Student: The target is an acyl-CoA thioesterase from Alphaproteobacteria.

Target sequence: MWKPTDAPVNSPVFSHEIRVTWGDCDPAQIAYTGRIPYWALESIDAWWEHSAGLDWYALNVDRAIGTPFVHMTLDFSAPITPRHTLRCQVALLKLGVRSIRHSVTGFQDATQCFKGEFVSVFVDTKTFTSRRPPDDLVKIFRALQSAPIAEGKA

Starting binder: DRPRYRLTLTFTYVGDFVFIEFRYRDDRDRGRPRDMTVFFLVPPRDLDGGRVFIFFFLQLLRFFRRRD

This is the structural model for those sequences.
């Protein structure tokens, strides 16, 4: 039996800034494509610290909770250069029963350079078995999903 | 405005293995669309298996960078 996919959910957008340098670039003088997933994941990590007060290190070490990825998509639409700051906008798209979905959209000025969606699951790090997110995190994330957004289109 | 190419990864955890389906599509080449599916077998649960898979994934991206 097929269930319809949830429509995108409005949520506050968190922005993480990345300085792009010469060392990030290949001989074509644009950033290596391989840097982009690193920057997206760095931005999700920063989102965790901003939104929950726990980055991935603290989540894993202090709470014994991991969030391994099960699905990613990245659409690449424009090159990235050191001439501008890379702004990565992170949004919580969905909190599932045992999963969490984010989007990351990277801009240089008004140009969208990439967009990705990232699904991870909550696991107990000692057993590597799936678990529900703890209640304190659920409360935080539910509040984020309910907050009004001045400009949020899905 | 249209993406130049799209990358999709799906991670399937089965027993002691993680299968990574990697799909690459280059929309810049309208006459020759390219889909590639690659599977990886990864050792049993290490520290945060997701980060290990991201490292292997990023090495693969360098391979596709040299395609052209």
């Amino acid at each position: 039996m097929w269930k319809p996919t949830d429509a995108p959910v409005n949520s506050p957008v968190f922005s993480h800034e990345i300085r792009v340098t010469w060392g990030d670039c290949d001989p074509a003088q644009i950033a290596y494509t391989g840097r982009i997933p690193y920057w997206a994941l760095e931005s999700i990590d920063a989102w965790w610290e901003h939104s929950a007060g726990l980055d991935w290190y603290a989540l894993n070490v202090d709470r014994a909770i991991g969030t391994p990825f099960v699905h990613m998509t990245l659409d690449f639409s424009a090159p990235i250069t050191p001439r501008h700051t890379l702004r990565c906008q992170v949004a919580l798209l969905k909190l599932g029963v045992r999963s969490i979905r984010h989007s990351v959209t990277g801009f240089q000025d008004a140009t969208q350079c990439f967009k990705g969606e990232f699904v991870s699951v909550f696991v107990d790090t000692k057993t590597f078995t799936s678990r529900r997110p703890p209640d304190d995190l659920v409360k935080i994330f539910r509040a984020l999903q309910s907050a009004p957004i001045a400009e949020g289109k899905a | 405005d249209r993406p130049r190419y799209r990358l999709t990864l799906t991670f399937t955890y089965v027993g002691d293995f993680v299968f990574i389906e990697f799909r690459y599509r280059d929309d810049r080449d309208r006459g020759r669309p390219r889909d590639m599916t690659v599977f990886f077998l990864v050792p049993p649960r290490d520290l945060d298996g997701g980060r290990v898979f991201i490292f292997f994934f990023l090495q693969l991206l360098r391979f596709f960078r040299r395609r052209d």

All structures and binding effects here are computed, and would need experiments to confirm them.

Is binding worse or better with aspartate in place of the binder's Thr12?

Tutor: Neither; it is predicted to be about the same. This position on the binder's first strand has no steady target contact with either residue, so the new charge probably finds no partner. The starting design remains the running best.

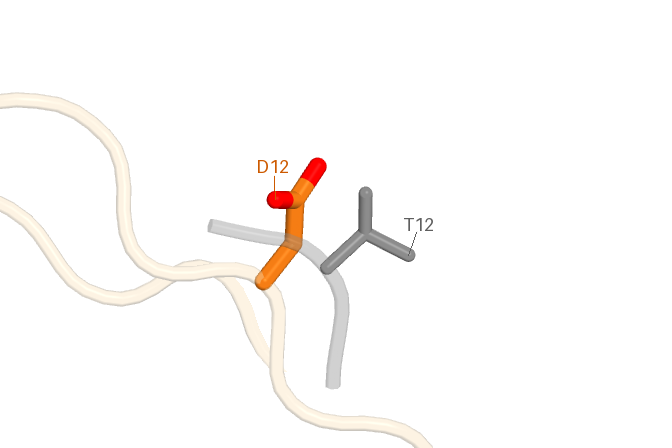
Aspartate in place of Thr12, with the old side chain gray and the new orange; target residues, blue in close-ups, are too distant to appear. Throughout, dashed lines are the polar contacts of just the one model drawn; the description keeps to bonds found in a majority of the models.

Student: Would glutamate in place of Phe11, with tyrosine in place of Arg65, hurt the binder's grip?

Tutor: Yes, predicted binding weakens, so both are dropped. Phe11, on the first strand, rests against the target's Phe69, Val70 and Met72, while Arg65, in a loop, forms a salt bridge with the target's Asp26. The variant has no reliable pose. Either a charge on that greasy patch or the lost salt bridge could be responsible.

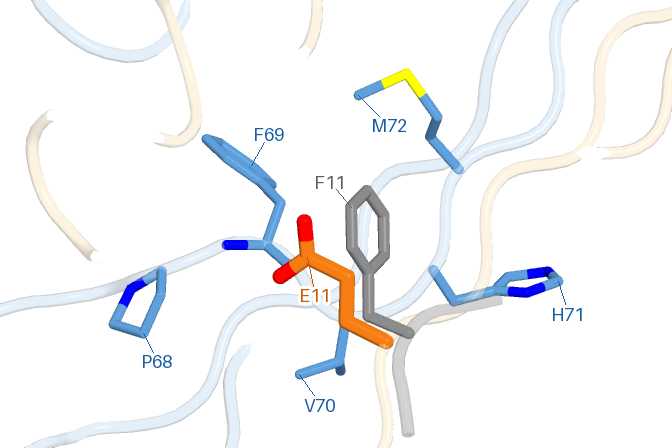
Glutamate in place of Phe11, near the target's Phe69, Val70 and Met72.

Student: Would swapping the running best for a variant with glutamine in place of Arg45 improve our hit?

Tutor: No, it's a lateral change in the prediction, and is not kept. This loop arginine hydrogen-bonds to the target's Thr127 backbone and leans on Phe128. Glutamine holds neither contact and the pose shifts, which suggests that they contribute little.

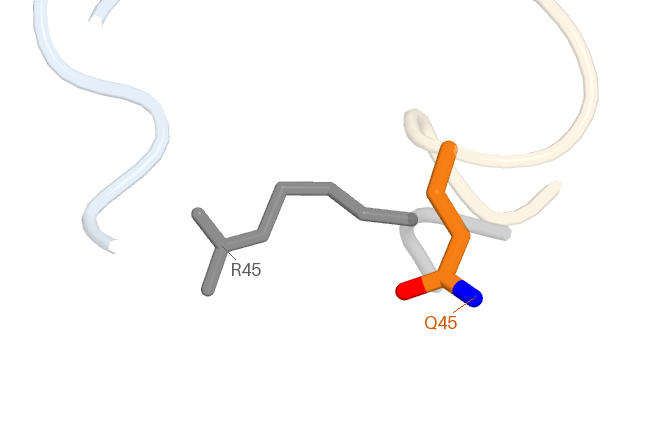
Glutamine in place of Arg45, with the old binder overlaid on the new pose and no target residue nearby.

Student: Briefly: isoleucine in place of Arg4, lysine in place of Arg45, and binding?

Tutor: No predicted effect, so the running best stands. In its loop, Ile4 keeps the backbone hydrogen bond to the target's Phe76, which needs no particular side chain, and adds contact with Ser77. Lys45 gives up arginine's contacts, again at no evident cost.

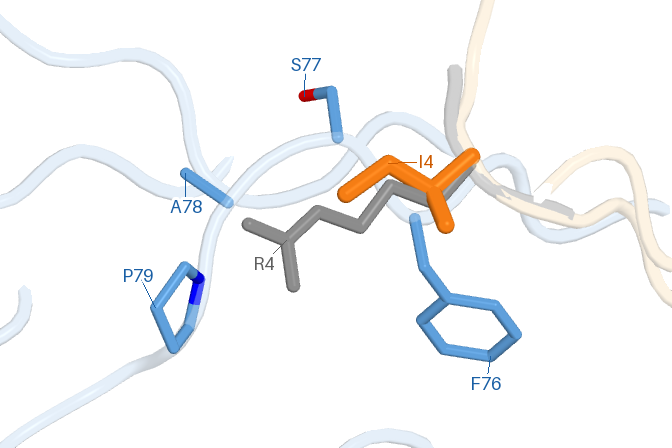
Isoleucine in place of Arg4, beside the target's Phe76 and Ser77.

Student: Does the binder attach better with valine in place of Thr10, glutamine in place of Phe11 and tyrosine in place of Phe55?

Tutor: No, it is predicted to attach less well, and none is kept. No dependable pose emerges. Valine cannot reproduce Thr10's hydrogen bond to the target's His71, and glutamine replaces Phe11's ring with a polar group. Either seems likelier to matter than helix residue Phe55, which only grazed the target's Tyr38.

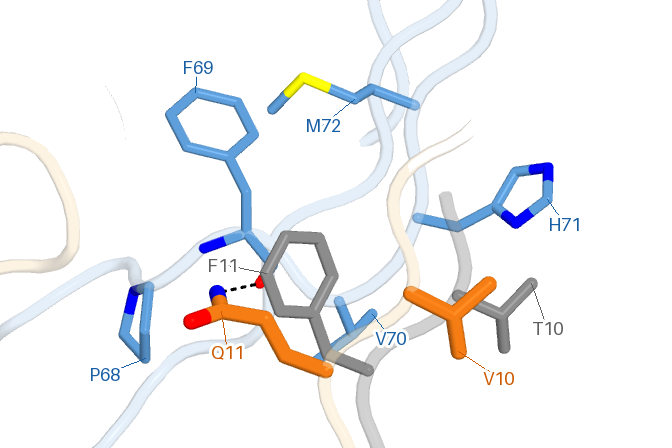
Glutamine in place of Phe11 and valine in place of Thr10, along the target's Pro68 to Met72.

Student: Is binding worse or better with valine in place of Thr8?

Tutor: Neither, by the prediction, so threonine stays. On the first strand, it lies against the target's Thr73; valine only brushes His71 through Thr73, in a shifted pose. Both side chains branch near the backbone and suit strands, so the hydroxyl appears dispensable.

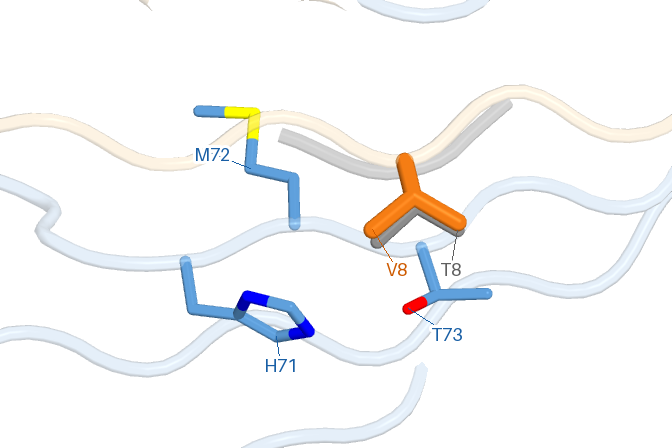
Valine in place of Thr8, opposite the target's His71, Met72 and Thr73.

Student: Would phenylalanine in place of Arg6, glutamine in place of Leu7 and serine in place of Thr8 hurt the grip?

Tutor: Yes, computed binding weakens, and all are discarded. These strand residues supplied a salt bridge to the target's Asp75, hydrophobic contact with Leu74 and Phe76, and contact with Thr73, respectively. The variant cannot be placed with confidence. Losing both charge pairing and nonpolar packing may loosen this stretch, though the effects cannot be separated.

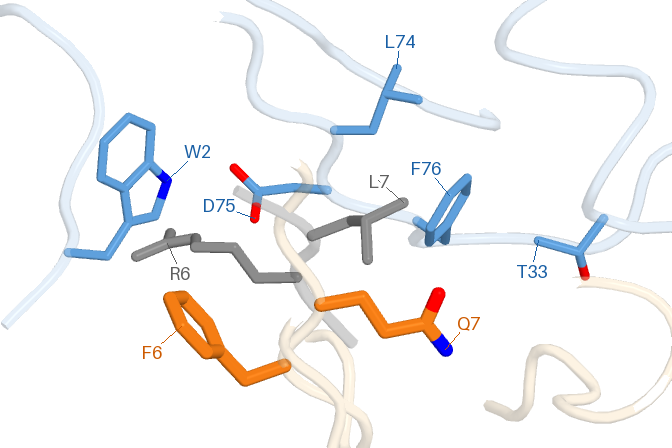
Glutamine in place of Leu7 and phenylalanine in place of Arg6, near the target's Leu74, Asp75 and Phe76.

Student: Would a variant with aspartate in place of Thr10 and glutamate in place of Ile54 improve our hit?

Tutor: Yes, a predicted improvement, and it becomes the running best. Asp10 preserves the strand's hydrogen bond to the target's His71, and a carboxylate is a good acceptor. On the helix, Ile54 touched the target's Leu41 and Met72, whereas Glu54 lies against Tyr38, a more polar neighbor. Either substitution could be behind the gain.

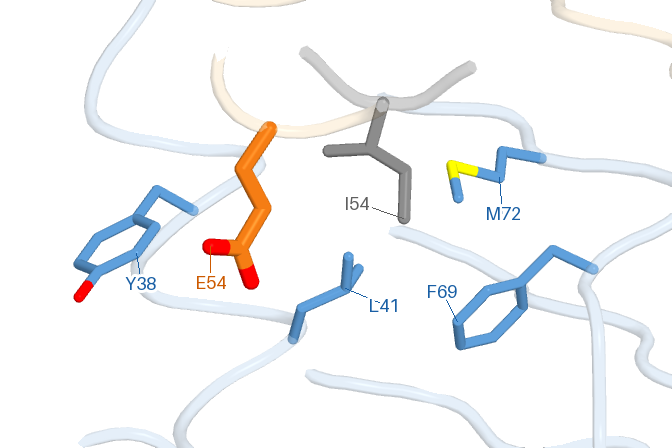
Glutamate in place of Ile54, with the target's Tyr38, Leu41, Phe69 and Met72.

Student: Briefly: arginine in place of Tyr5, and binding?

Tutor: It improves predicted binding and is carried forward. Like tyrosine, this strand arginine hydrogen-bonds to the target's Thr33 and meets Phe76 through both backbone and side chain. Elsewhere, the binder's Asp48 gains hydrogen bonds to the target's Asn60 and Thr67. The local contacts hardly explain the gain, though a flexible side chain may let the binder settle better.

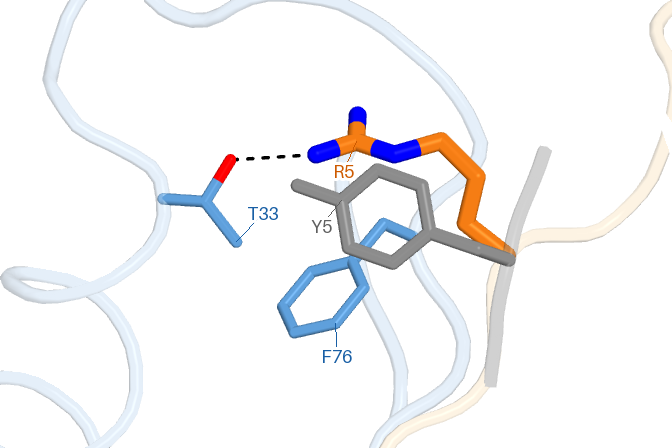
Arginine in place of Tyr5, beside the target's Thr33 and Phe76.

Student: Does the binder attach better with isoleucine in place of Leu7 and tyrosine in place of Phe11?

Tutor: No, less well in the prediction, so neither stays. Both keep their strand's backbone hydrogen bonds, and Tyr11 touches the same residues as phenylalanine. But Ile7 loses side-chain contact with the target's Leu74, and the binder's Asp48 loses its hydrogen bonds. Altered branching, or a hydroxyl on a nonpolar patch, may spoil the fit.

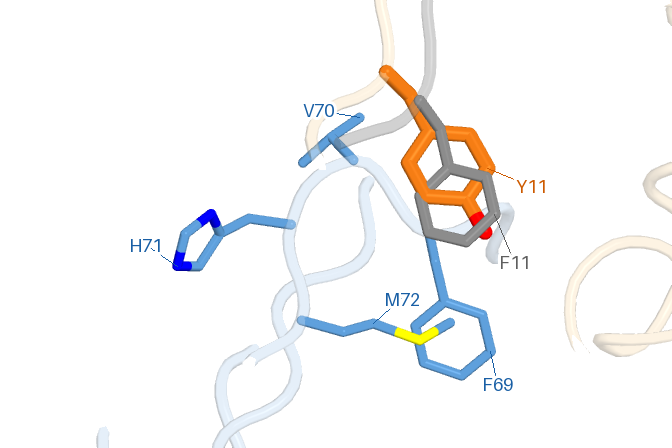
Tyrosine in place of Phe11, against the target's Phe69, Val70 and Met72.

Student: Is binding worse or better with phenylalanine in place of Tyr13, glutamate in place of Asp48 and tryptophan in place of Phe57?

Tutor: Worse, as modelled, and the running best stands. Without a hydroxyl, strand residue 13 loses its hydrogen bond to the target's Phe69 backbone. Glu48, in a loop, drops the bonds to the target's Asn60 and Thr67. On the helix, Phe57 sat against the target's Pro37 and Tyr38, while tryptophan merely skims Gly34 and Arg35, perhaps because it is too bulky.

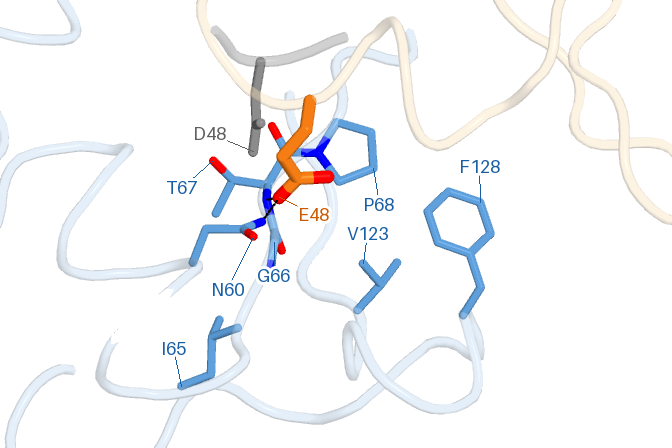
Glutamate in place of Asp48, near the target's Asn60, Thr67, Pro68 and Phe128.

Student: Would glutamate in place of Asp48, asparagine in place of Glu54 and alanine in place of Leu61 hurt the grip?

Tutor: No, predicted binding holds steady, and they are not adopted. Glu48 again loses the hydrogen bonds. On the helix, Asn54 grazes the target's Tyr38 where glutamate now has no steady contact, and Ala61 gives up leucine's contact with the target's Tyr32 and Gly34. This suggests that the previous setback owed more to position 13 or 57.

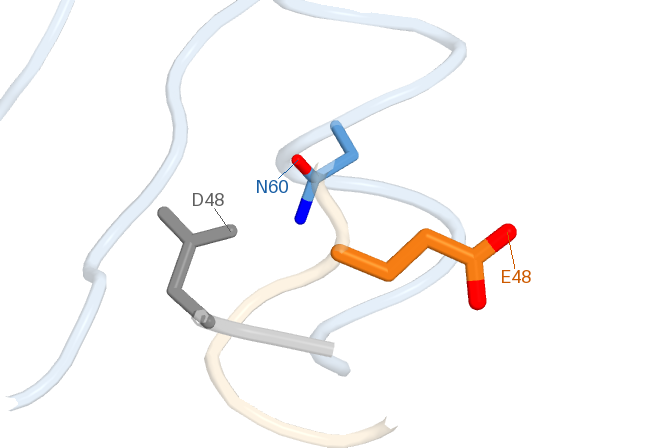
Glutamate in place of Asp48, near the target's Asn60, with the old binder overlaid on the new pose.

Student: Would a variant with asparagine in place of Arg5, histidine in place of Phe11 and tryptophan in place of Phe53 improve our hit?

Tutor: No, it's a large predicted setback, and is discarded. No trustworthy pose remains. Asparagine has less reach than Arg5 toward the target's Thr33, histidine is more polar than Phe11, and tryptophan may crowd the target's Leu41 and Phe69, where helix residue Phe53 rested. Any of these could contribute.

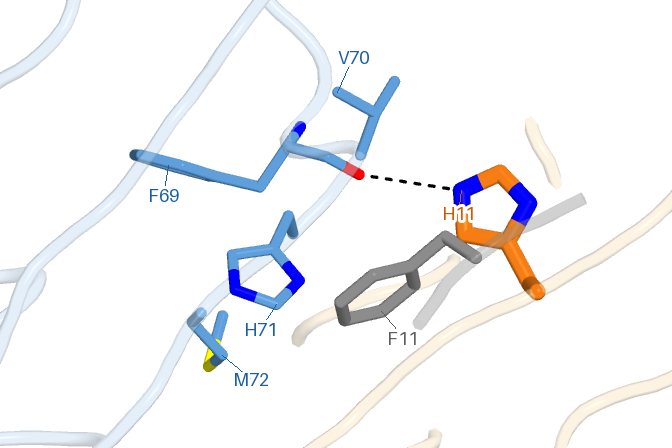
Histidine in place of Phe11, near the target's Phe69, Val70 and Met72.

Student: Briefly: isoleucine in place of Leu9, leucine in place of Pro44, glutamine in place of Leu58, and binding?

Tutor: Predicted binding improves, giving a new running best. Ile9 keeps the backbone bond and packing with the target's Met72, and loop residue 44 still touches the target's Phe128. Helix position 58 has no steady contact before or after, and the binder's Asp48 loses its hydrogen bonds. The contacts don't explain this gain; isoleucine's preference for strands might help.

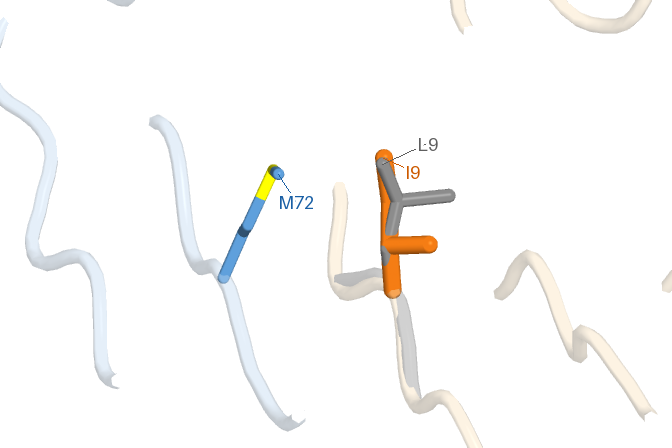
Isoleucine in place of Leu9, against the target's Met72.

Student: Does the binder attach better with valine in place of Thr8 and isoleucine in place of Phe53?

Tutor: Yes, it is predicted to, and both are kept. Val8 settles against the target's Thr73, which threonine was by now only brushing. Ile53 meets the target's Pro37 instead of Leu41 and Met72, and the binder's Arg6 and Leu7 gain packing along the target's strand. A smaller helix residue may allow closer seating, but valine, neutral earlier, could also help here.

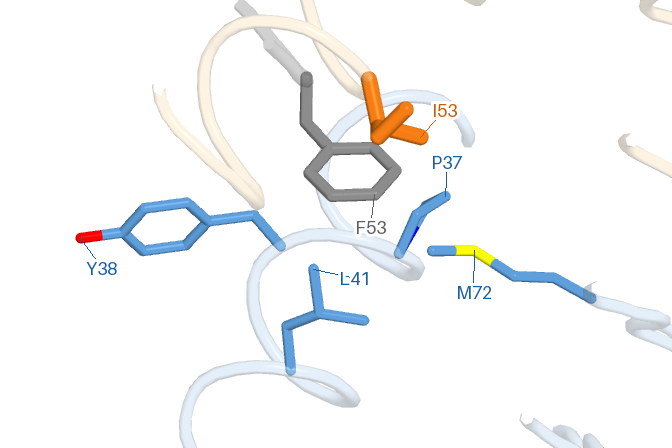
Isoleucine in place of Phe53, among the target's Pro37, Tyr38, Leu41 and Met72.

Student: Is binding worse or better with tyrosine in place of Arg5 and histidine in place of Leu61?

Tutor: Far worse in the prediction, so both are dropped. Tyr5 keeps its contacts with the target's Phe76 but lacks the hydrogen bond to Thr33. His61 trades leucine's packing on the target's Thr33 for a bond to its backbone and contact with Tyr32. Since arginine alone beat tyrosine earlier, position 5 is the likelier cause.

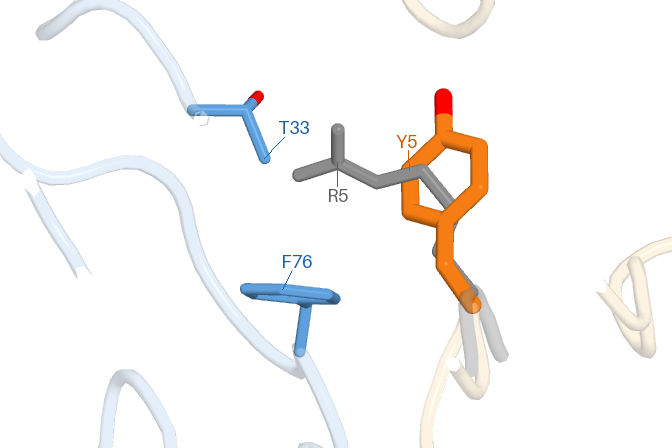
Tyrosine in place of Arg5, beside the target's Thr33 and Phe76.

Student: Would tyrosine in place of Arg5, with alanine in place of Gly50, hurt the grip?

Tutor: Yes, predicted binding weakens greatly, and neither is kept. Ala50, on the helix, packs against the target's Tyr38 and Leu41, which glycine hardly reached, while Tyr5 again lacks the bond to Thr33. Tyrosine is common to both large losses and looks responsible, although alanine is never tested alone.

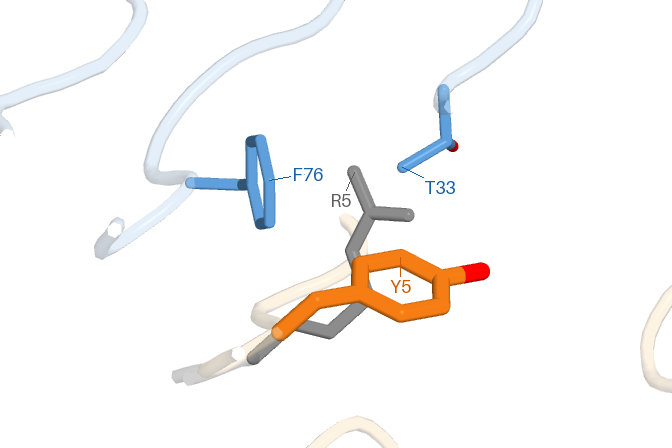
Tyrosine in place of Arg5, with the target's Thr33 and Phe76.

Student: Would a variant with valine in place of Gly49, isoleucine in place of Phe57 and histidine in place of Leu61 improve our hit?

Tutor: Yes, a predicted improvement, and these helix substitutions all carry forward. Val49 reaches the target's Leu41 and Phe69, where glycine offered almost nothing. Ile57 keeps the target's Thr33, Gly34 and Pro37, exchanging Phe76 for Tyr32, and His61 moves from Thr33 to Tyr32. Compact nonpolar side chains plausibly fill this surface better, though the credit cannot be divided.

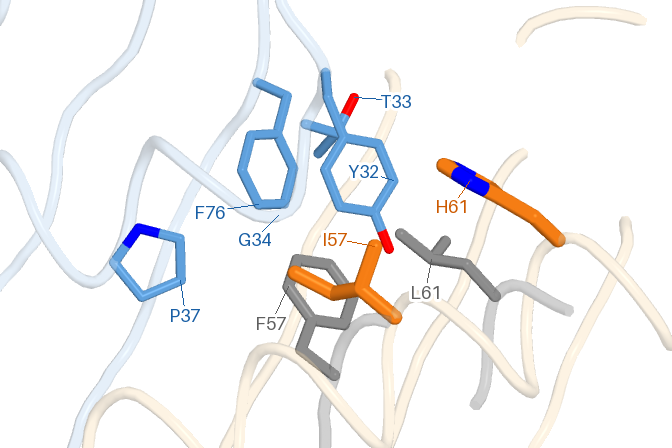
Isoleucine in place of Phe57 and histidine in place of Leu61, near the target's Tyr32, Thr33, Gly34 and Pro37.

Student: Briefly: leucine in place of Tyr24, alanine in place of Val38, aspartate in place of Val52, and binding?

Tutor: They greatly impair predicted binding and are discarded. These positions, on the binder's second strand, third strand and helix, have no steady target contact before or after. The binder's Glu54 loses contact with the target's Tyr32, which hardly explains so large a drop. Smaller or charged side chains may undermine the binder's own core.

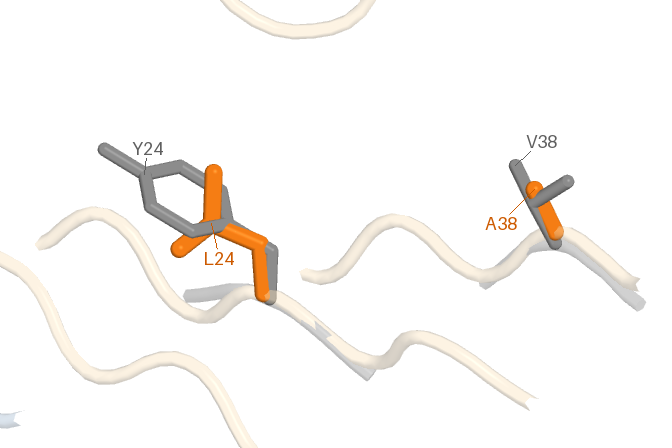
Leucine in place of Tyr24 and alanine in place of Val38, with no target residue close enough to show.

Student: Which design is best overall?

Tutor: The one from the step that introduces Val49, Ile57 and His61. It is predicted to bind far better than the start, with a confidently modelled interface.

Its sequence is: DRPRRRLVIDFTYVGDFVFIEFRYRDDRDRGRPRDMTVFFLVPLRDLDVGRVIEFFIQQLHRFFRRRD

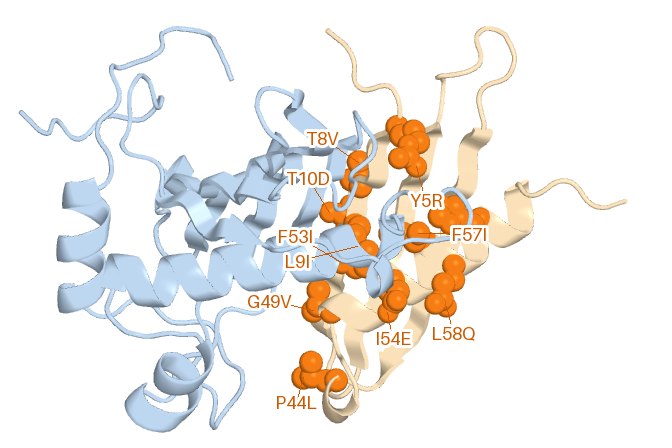
The whole final complex, with the target pale blue, the binder pale orange and side chains that differ from the start as orange spheres.

Student: What does this target want from a binder?

Tutor: The predictions favor a strand that pairs, backbone to backbone, with the target's Val70, Met72, Leu74 and Phe76. Along it, they favor Arg5 over tyrosine, the only gain traced to a single substitution. The best design also has hydrophobic Leu7, Ile9 and Phe11, with Arg6 for the target's Asp75, Asp10 for its His71, and Tyr13's hydroxyl for its Phe69 backbone.

On the binder's helix, they favor compact nonpolar residues at 49, 53 and 57, covering the target's Leu41, Phe69, Met72 and Pro37, with polar Glu54 and His61 beside its tyrosines. Binder positions 4, 12 and 45 appear tolerant.

They disfavor more polar residues at binder positions 7 and 11, tryptophan at 53 or 57, and shrinking or charging the residues that may support the fold, though all of that evidence comes from combined substitutions.